The target was a VRR-NUC domain-containing protein from Rothia.

Target sequence: MSASEIRLHNINQWTEKQFQDNVIDLAKQLGYDLIYHTHDSRRSQPGFPDLVLINSRTGRTLWRELKSAKGRIRKEQQMWIDGLKAAGHDAEVWRPEDWFSERIRNELLGKVVA

Starting antibody Fv, numbered sequentially along each chain: VH: QVQLQQSGPELVKPGASVKMSCKASGYNIKFYALGWVKQRTGQGLEWIGEIFPIVDGTYYNEKFKDKATLTADKSSNTAYMQLSSLTSEDSAVYFCARGLGPSSDDYDYWGQGTTVTVSS VL: DIELTQSPASLSASVGETVTITCRASGNVNNRLAWYQQKQGKSPQLLVYKASNLADGVPSRFSGSGSGTQYSLKINSLQPEDFGSYYCQHDGSNSEPTFGGGTKLEIK

Folding the sequences together gives this model.
């Protein structure tokens, strides 16, 4: 395996909790000052996204469902993501491979990926 | 601004070990690969290995896997390389360098180098 | 592992000339090739990544090109500050990162 394949393999071993913790830490480093994450999904509408990430200085708001590499997105979760997109919000699903590809960092920075 | 500040020169005897440091400022080492590169006087660049602290992963050039040990202390934002069983062939400048991102080792910021001299 | 062969090993050129340094890979590196400049007594500095992308702050007189196994760094209108050594590097996407043997550029 190449060095990149080894790094991707290791990142893909993250549990959803590890992945969430790392995403939150990166977002804070990149200036996201208002971060909400769901502690108890039983008290929320089914499928409500795991994270709302706000950089109040730049005005960027991201809605993100987080999944481990093999985690399944549920119908209710997909309905929330699709509905938020249709309403004009920046809503996506992130997986650990998106950390590796820089998609997560780029979306947090507001960079358009060609 | 991203900076990598390396520890000072080392004069060491054959057979000994040396541990050098690479302190990062302006970014969090947790999120980037940090590579180590050897350069003997008048010679080219030789890749030793890398550490990827987010997963505590290390990857070594086969030539150096019994020579170099890479560690990182995320709380002090500092990476380390230890060289063991030193010989005159280990006399060189050693650089640390930050990878552009998690998917490649294009090194966009370099430390100033640590000179190791193994004197007979 | 991928081996990188640079040519020429050294060259001399005058200010204002255009020079080209080549890097041949022993296998396809799929444009995952970088170029570094190292001035005497200093750390290397990234010039080009992914074959053709200039790193931040690099003058436009530098350009990278190539594909597959053949890559080039071109320096238009050489300046006195361009002397030093140049290295190509495979970025670890296909195997461990490796450096070419280097090209020493001397200004006449």
């Amino acid at each position: 395996m190449s060095a990149s394949e080894i790094r991707l393999h290791n990142i893909n071993q993250w549990t959803e909790k590890q992945f969430q913790d790392n995403v939150i830490d990166l977002a804070k480093q990149l200036g996201y000052d208002l971060i909400y994450h769901t502690h108890d999904s039983r008290r929320s509408q089914p499928g409500f996204p795991d994270l709302v990430l706000i950089n109040s200085r730049t005005g960027r708001t991201l809605w993100r469902e987080l999944k481990s590499a093999k985690g399944r997105i549920r119908k209710e979760q997909q309905m929330w993501i699709d509905g938020l997109k249709a309403a004009g919000h920046d809503a996506e699903v992130w997986r650990p491979e998106d950390w590796f590809s820089e998609r997560i960092r780029n979306e947090l920075l507001g960079k358009v990926v060609a | 601004q991203v900076q990598l500040q390396q520890s000072g020169p080392e004069l060491v005897k054959p057979g000994a070990s040396v541990k050098m440091s690479c302190k990062a400022s302006g970014y969090n080492i947790k999120f980037y690969a940090l590579g180590w590169v050897k350069q003997r006087t008048g010679q080219g660049l030789e890749w030793i290995g890398e550490i990827f602290p987010i997963v505590d992963g290390t990857y070594y050039n086969e030539k150096f896997k019994d020579k170099a040990t890479l560690t990182a202390d995320k709380s002090s934002n500092t990476a380390y390389m230890q060289l063991s069983s030193l010989t005159s062939e280990d006399s060189a400048v050693y650089f640390c360098a930050r990878g552009l991102g998690p998917s490649s080792d294009d090194y966009d910021y370099w430390g100033q180098g640590t000179t190791v001299t193994v004197s007979s | 592992d991928i081996e990188l062969t640079q040519s020429p090993a050294s060259l001399s050129a005058s200010v204002g000339e255009t020079v080209t340094i080549t890097c041949r890979a022993s296998g396809n590196v799929n444009n995952r090739l970088a170029w570094y400049q190292q001035k005497q007594g200093k750390s290397p500095q990234l010039l080009v990544y992914k074959a053709s992308n200039l790193a931040d702050g690099v003058p436009s007189r530098f350009s990278g090109s190539g594909s597959g196994t053949q890559y080039s760094l071109k320096i238009n209108s050489l300046q006195p500050e361009d002397f030093g050594s140049y290295y190509c590097q495979h970025d670890g996407s296909n195997s461990e990162p490796t450096f070419g043997g280097g090209t020493k550029l001397e200004i006449k």

All structures and binding outcomes described here were predicted by computation, and none was measured.

## Round 1: H:N28 and H:P102

The first round made two replacements, H:N28->V/H:P102->K (H: and L: mark the heavy and light chains; target residues have no prefix). H:N28 in CDR-H1 had grazed Q29, while H:P102 in CDR-H3 had rested against F100 and E102 and hydrogen-bonded to R7 through its backbone. The pair was predicted to be harmful and was dropped. No reliable complex was modelled, so neither change could be blamed, although a lysine near the positive R7 may have been unfavourable.

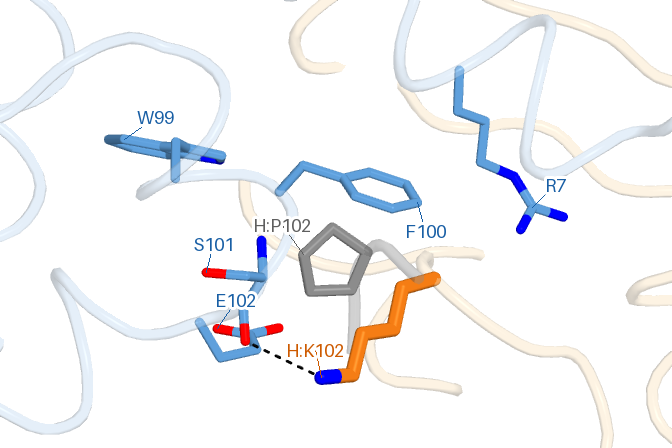
H:P102->K beside R7, W99, F100 and E102, with the old side chain gray, the new one orange and target residues blue. Throughout, dashed lines are the polar contacts of just the one model drawn; some don't hold up in repeat predictions, and the text doesn't count them.

## Round 2: H:Y59 and L:S95

H:Y59->G/L:S95->H replaced a CDR-H2 ring lying against A3 and I6 and a CDR-L3 serine that brushed S2 and A3. The combination was predicted to be harmless, and the parent sequence was retained. Glycine made no lasting contact and histidine only skimmed S2, suggesting that the tyrosine's packing was dispensable here.

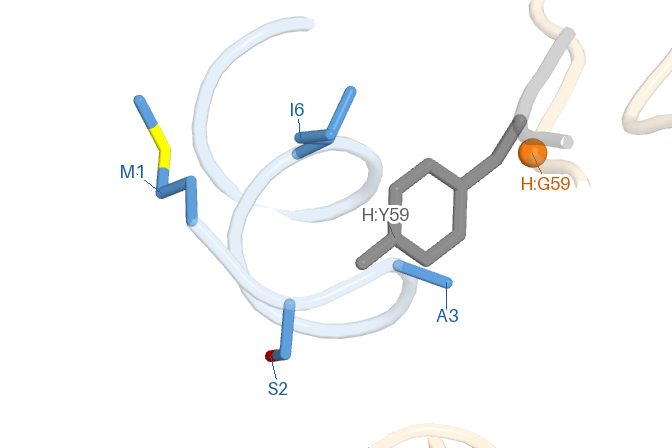
H:Y59->G with target residues M1, S2, A3 and I6.

## Round 3: H:S103 and L:S95

Two serines were removed in H:S103->G/L:S95->G. The first, in CDR-H3, had leaned on F100 and formed a backbone hydrogen bond to S4; the second had lightly touched S2 and A3. The variant was expected to be a weaker binder and was set aside. Its placement on the target was uncertain, but two glycines may have made the loops too flexible.

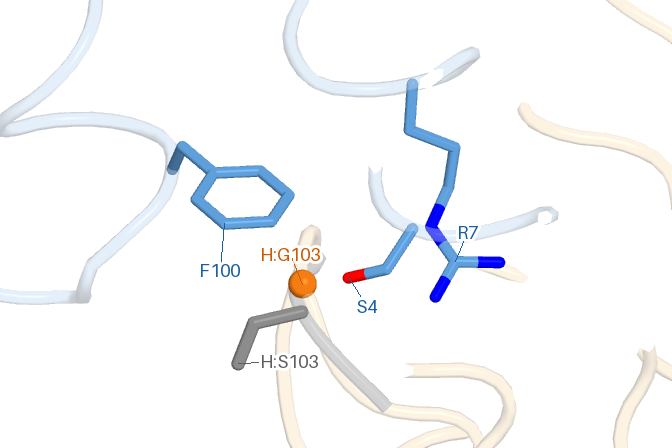
H:S103->G with target residues S4, R7 and F100.

## Round 4: H:F52

H:F52->T exchanged a CDR-H2 ring packed against R7 and I11 for a small polar side chain. This design was predicted to bind far worse and was discarded. No dependable bound structure emerged, though the starting interface probably relied on the ring to cover those residues.

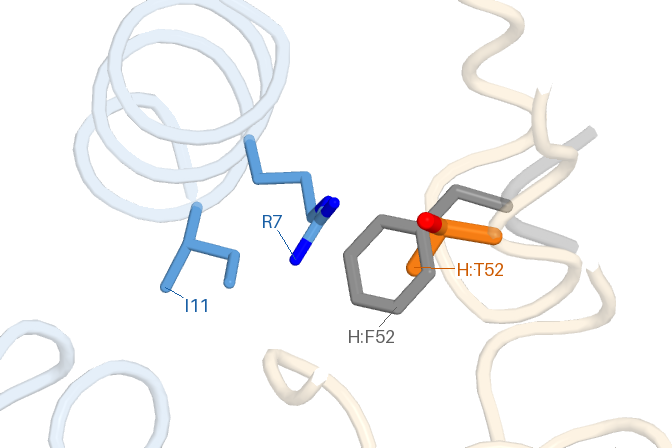
H:F52->T with target residues R7 and I11.

## Round 5: H:S104

H:S104->M lengthened a CDR-H3 residue in marginal contact with S4 and R7. Predicted binding was essentially unchanged, and the parent sequence stood. Methionine only grazed R7, apparently finding no pocket for its extra hydrophobic surface.

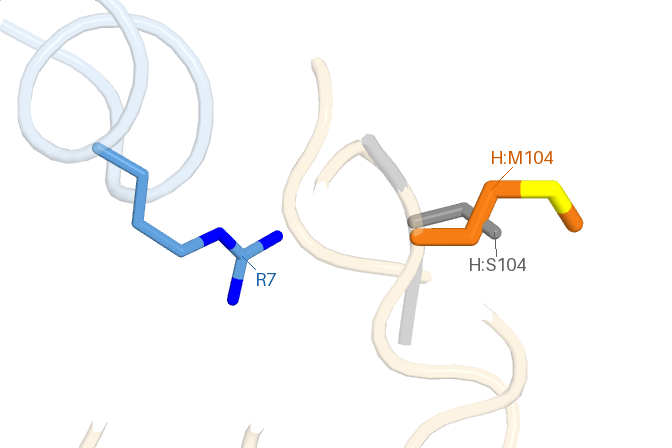
H:S104->M beside target residue R7.

## Round 6: H:V55, L:S93 and L:E96

Three positions changed in H:V55->D/L:S93->K/L:E96->P. H:V55 in CDR-H2 had sat against N10, I11 and W14. In CDR-L3, the L:S93 backbone had hydrogen-bonded to S2, while L:E96 had no consistent partner. The set was predicted to be helpful and entered the parent sequence.

H:D55 hydrogen-bonded to W14, whose indole NH suits a carboxylate. L:K93 brushed S2 and E5, L:P96 made no stable contact, and H:S103 lost its bond to S4. The new hydrogen bond or a loop stiffened by proline could have helped, but their effects were not separated.

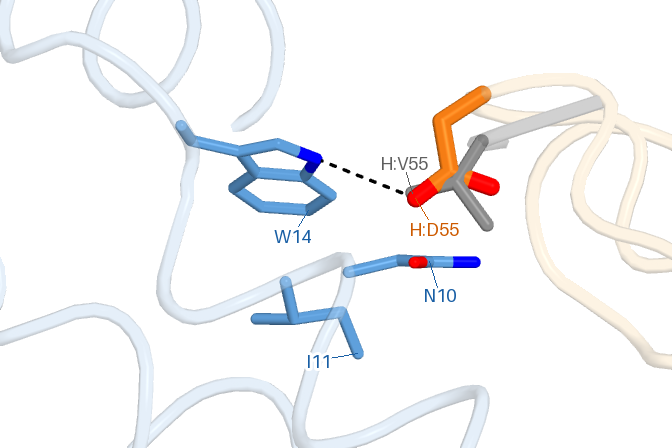
H:V55->D with target residues N10, I11 and W14.

## Round 7: H:N28 and H:F52

H:N28->T/H:F52->T altered the asparagine at the edge of Q29 and again removed the ring covering R7 and I11. The result was expected to be a stronger binder and became the parent sequence.

H:T28 hydrogen-bonded to Q29, and H:T52 kept contact with R7. New hydrogen bonds also linked L:R32 to S4, and L:D91 to the backbones of A3 and S4. Since H:F52->T alone had been predicted to be very harmful, its effect seemed to depend on context: H:T28 or the round 6 replacements may have compensated for the ring.

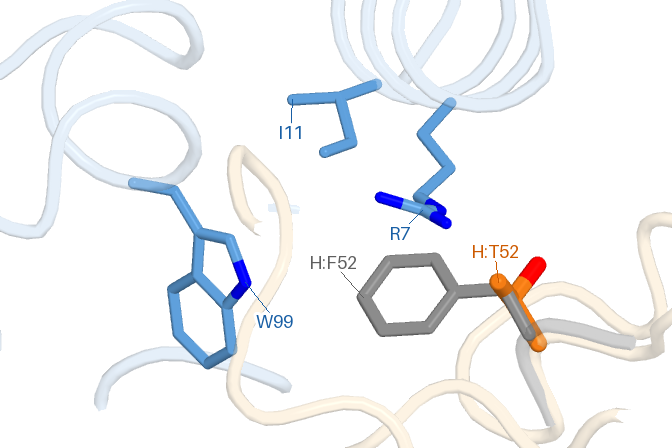
H:F52->T with target residues R7, I11 and W99.

## Round 8: L:P96

L:P96->T replaced the recently introduced proline, which by now just reached M1. The change was predicted to be very harmful, so proline stayed. The variant could not be placed reliably on the target. With so little direct contact, proline probably mattered by constraining the shape of CDR-L3.

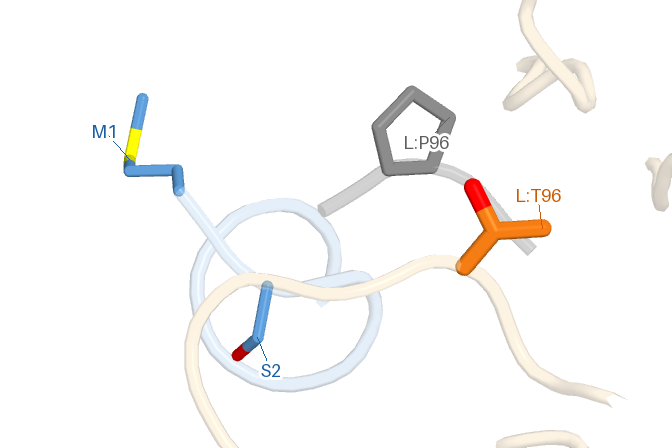
L:P96->T with target residues M1 and S2.

## Round 9: H:T52 and H:P102

H:T52->Y/H:P102->D changed two neighbours of R7. Threonine had packed against it, while proline had bonded to it through the backbone and contacted W99, F100 and E102. The design was predicted to bind far worse and was rejected.

H:Y52 still lay against R7. H:D102 formed a salt bridge with R7 and hydrogen bonds to W99 and E102, and CDR-H1 gained contacts with R105. However, R7 exchanged its salt bridge with H:E50 for one with H:D55, and the hydrogen bonds from H:S104 to R7 and H:K30 to N22 disappeared. Burying a charge beside aromatic rings and the acidic E102 may have been costly, though the tyrosine could also have contributed.

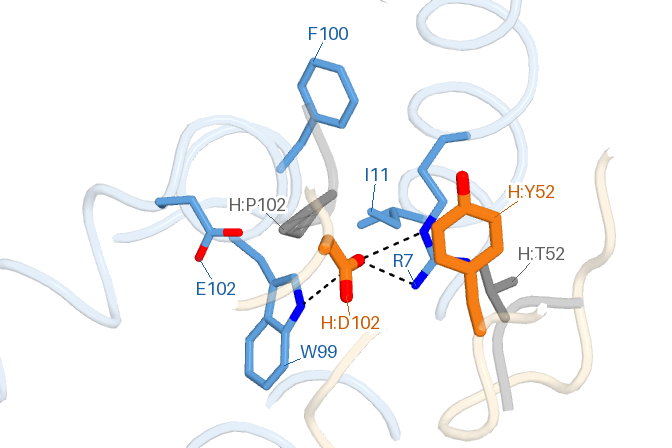
H:T52->Y/H:P102->D with target residues R7, I11, W99, F100 and E102.

## Round 10: L:S95

L:S95->M enlarged a serine that lightly touched M1 and S2. A much weaker binder was expected, and serine was retained. Methionine found no steady partner, while L:D91 lost its hydrogen bonds to S4 and L:N94 lost its backbone bond to E5. The replacement probably disturbed CDR-L3. Size alone was a poor explanation, since histidine had been tolerated in round 2, before the loop was altered.

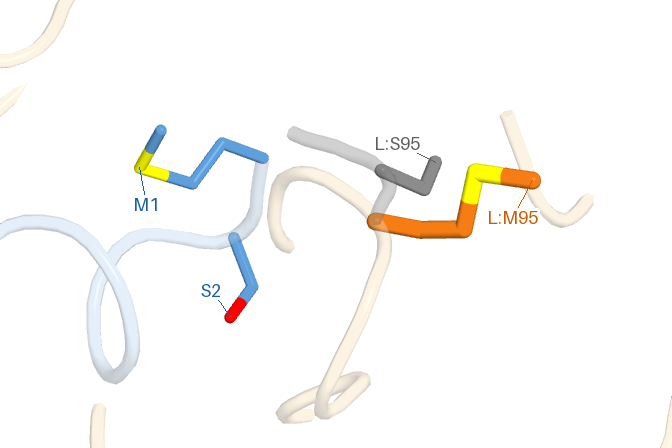
L:S95->M with target residues M1 and S2.

## Round 11: H:A33 and H:G57

H:A33->P/H:G57->N replaced small residues in CDR-H1 and CDR-H2 that had scarcely reached R7 and N10, respectively. Predicted to bind better, this variant became the parent sequence. H:P33 now packed against R7 and H:N57 against N10. Closer filling at one or both sites presumably outweighed a new approach between the like charges of L:R32 and R7.

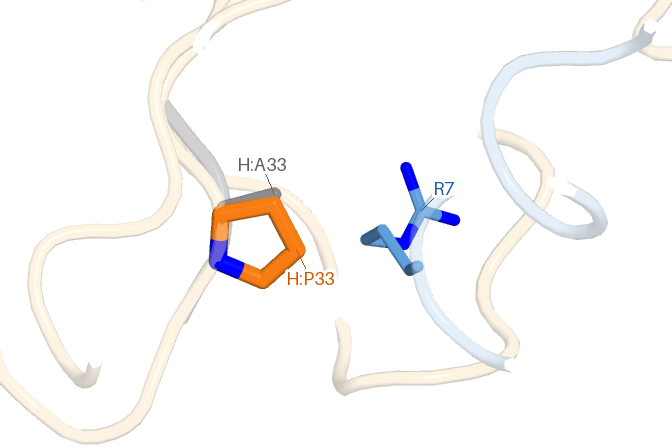
H:A33->P beside target residue R7.

## Round 12: H:K30 and L:K93

Two lysines were exchanged in H:K30->Y/L:K93->N. H:K30 in CDR-H1 had formed a salt bridge with D25 and a hydrogen bond to N22, whereas L:K93 had only brushed S2 and E5. The pair was predicted to be very harmful and was not kept.

H:Y30 merely grazed N22, L:N93 grazed E5, and H:D55 lost its bond to W14. A salt bridge gained between H:D105 and R7 did not rescue the design. Losing the charge pairing with D25 was a likely cause, although it was not tested alone.

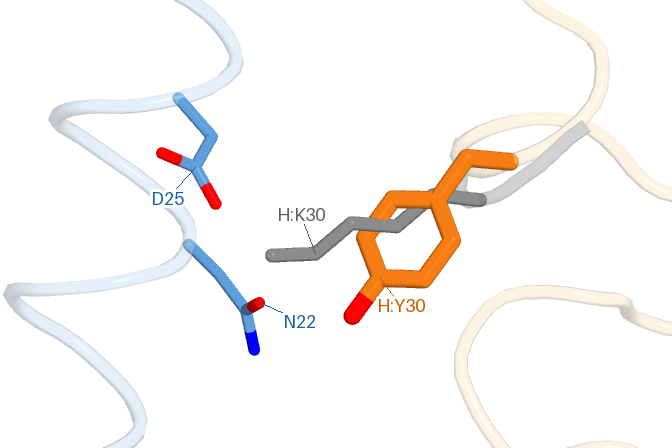
H:K30->Y with target residues N22 and D25.

## Round 13: H:S103

H:S103->T added a methyl group to a serine that lay against F100 and hydrogen-bonded to its backbone. The variant was predicted to bind far worse, leaving the parent sequence in place. Threonine still touched F100 but lost that hydrogen bond, instead bonding to S4 through its own backbone, and H:P102 lost contact with W99. The branched side chain probably shifted a closely fitted loop.

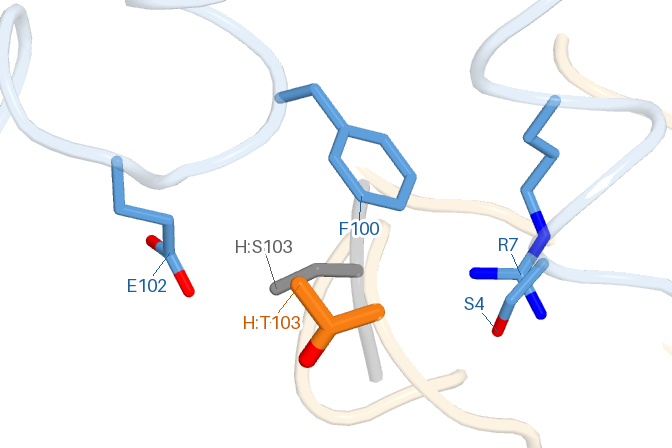
H:S103->T with target residues S4, R7, F100 and E102.

## Round 14: H:Y32 and L:P97

H:Y32->W/L:P97->F enlarged a CDR-H1 tyrosine that skimmed R105 and a CDR-L3 proline resting on A3. This design was expected to be a weaker binder and was dropped. Tryptophan made only glancing contact with E102 and R105, and phenylalanine remained against A3. Other contacts formed with S2 and S4, but L:D91 lost its hydrogen bonds to S4, as in round 10, suggesting that CDR-L3 had again been displaced.

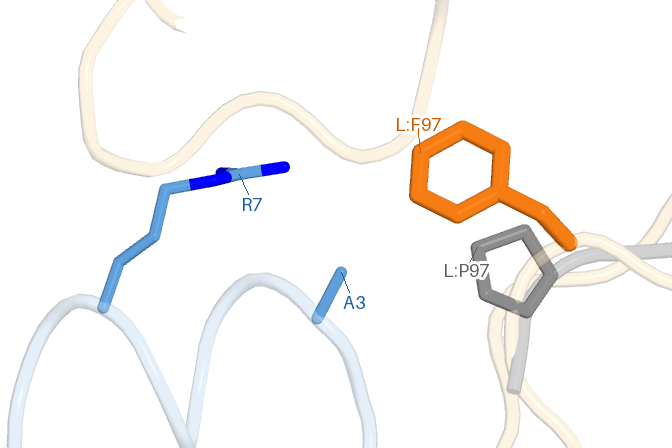
L:P97->F with target residues A3 and R7.

## Round 15: H:P102

H:P102->Y replaced the proline that contacted W99, F100 and E102 and made a backbone hydrogen bond to R7. The replacement was predicted to be helpful and was carried forward.

Tyrosine packed against R7, I11, W99 and F100, with backbone hydrogen bonds to R7 and E102. H:G101 and H:S103 gained backbone bonds to R7 and F100, respectively, H:Y32 settled against R105, and L:R32 no longer crowded R7. H:K30 lost its bond to N22, and H:T52 its packing with R7. A neutral ring probably suited this largely hydrophobic patch better than lysine or aspartate, although each of those had been tried only alongside another change.

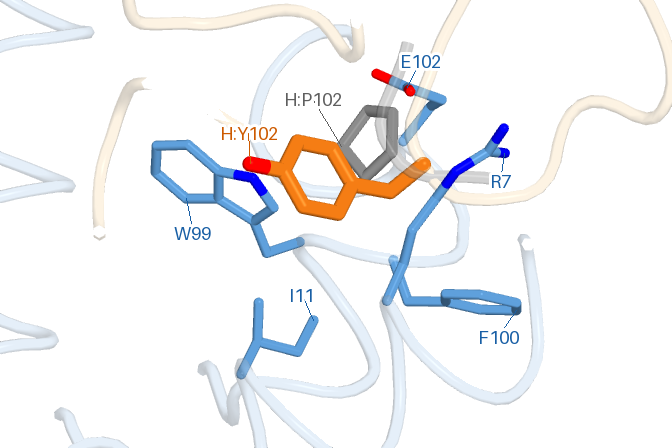
H:P102->Y with target residues R7, I11, W99, F100 and E102.

## The resulting design

Round 15 gave the best design, predicted to bind far better than the starting Fv. It carried H:N28->T/H:A33->P/H:F52->T/H:V55->D/H:G57->N/H:P102->Y and L:S93->K/L:E96->P.

Final sequence: VH: QVQLQQSGPELVKPGASVKMSCKASGYTIKFYPLGWVKQRTGQGLEWIGEITPIDDNTYYNEKFKDKATLTADKSSNTAYMQLSSLTSEDSAVYFCARGLGYSSDDYDYWGQGTTVTVSS VL: DIELTQSPASLSASVGETVTITCRASGNVNNRLAWYQQKQGKSPQLLVYKASNLADGVPSRFSGSGSGTQYSLKINSLQPEDFGSYYCQHDGKNSPPTFGGGTKLEIK

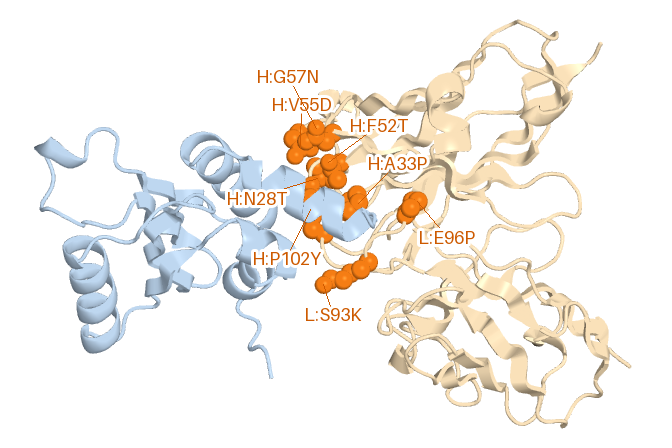
The final complex, with the target pale blue, the binder pale orange and side chains differing from the start as orange spheres.

The predictions favoured a binder that surrounded R7, with an acidic partner at H:E50, compact packing at H:P33 and a neutral aromatic at H:Y102 that also reached I11, W99 and F100. Next to that ring, they preferred the small hydroxyl side chain of H:S103, bonded to the F100 backbone. Along the helix bearing D25 and Q29, they favoured a positive H:K30 and a hydrogen-bonding H:T28, while polar H:D55 and H:N57 met W14 and N10. H:F31 and H:I54 supplied hydrophobic packing but were never varied.

In the light chain, the favoured arrangement kept L:D91 hydrogen-bonded to A3 and S4, apparently supported by a small L:S95 and the prolines L:P96 and L:P97. The predictions argued against threonine at H:S103 or L:P96 and methionine at L:S95. Paired replacements also cautioned against a charge at heavy-chain position 102, loss of H:K30, glycines in both CDR3 loops, and larger rings at H:Y32 and L:P97.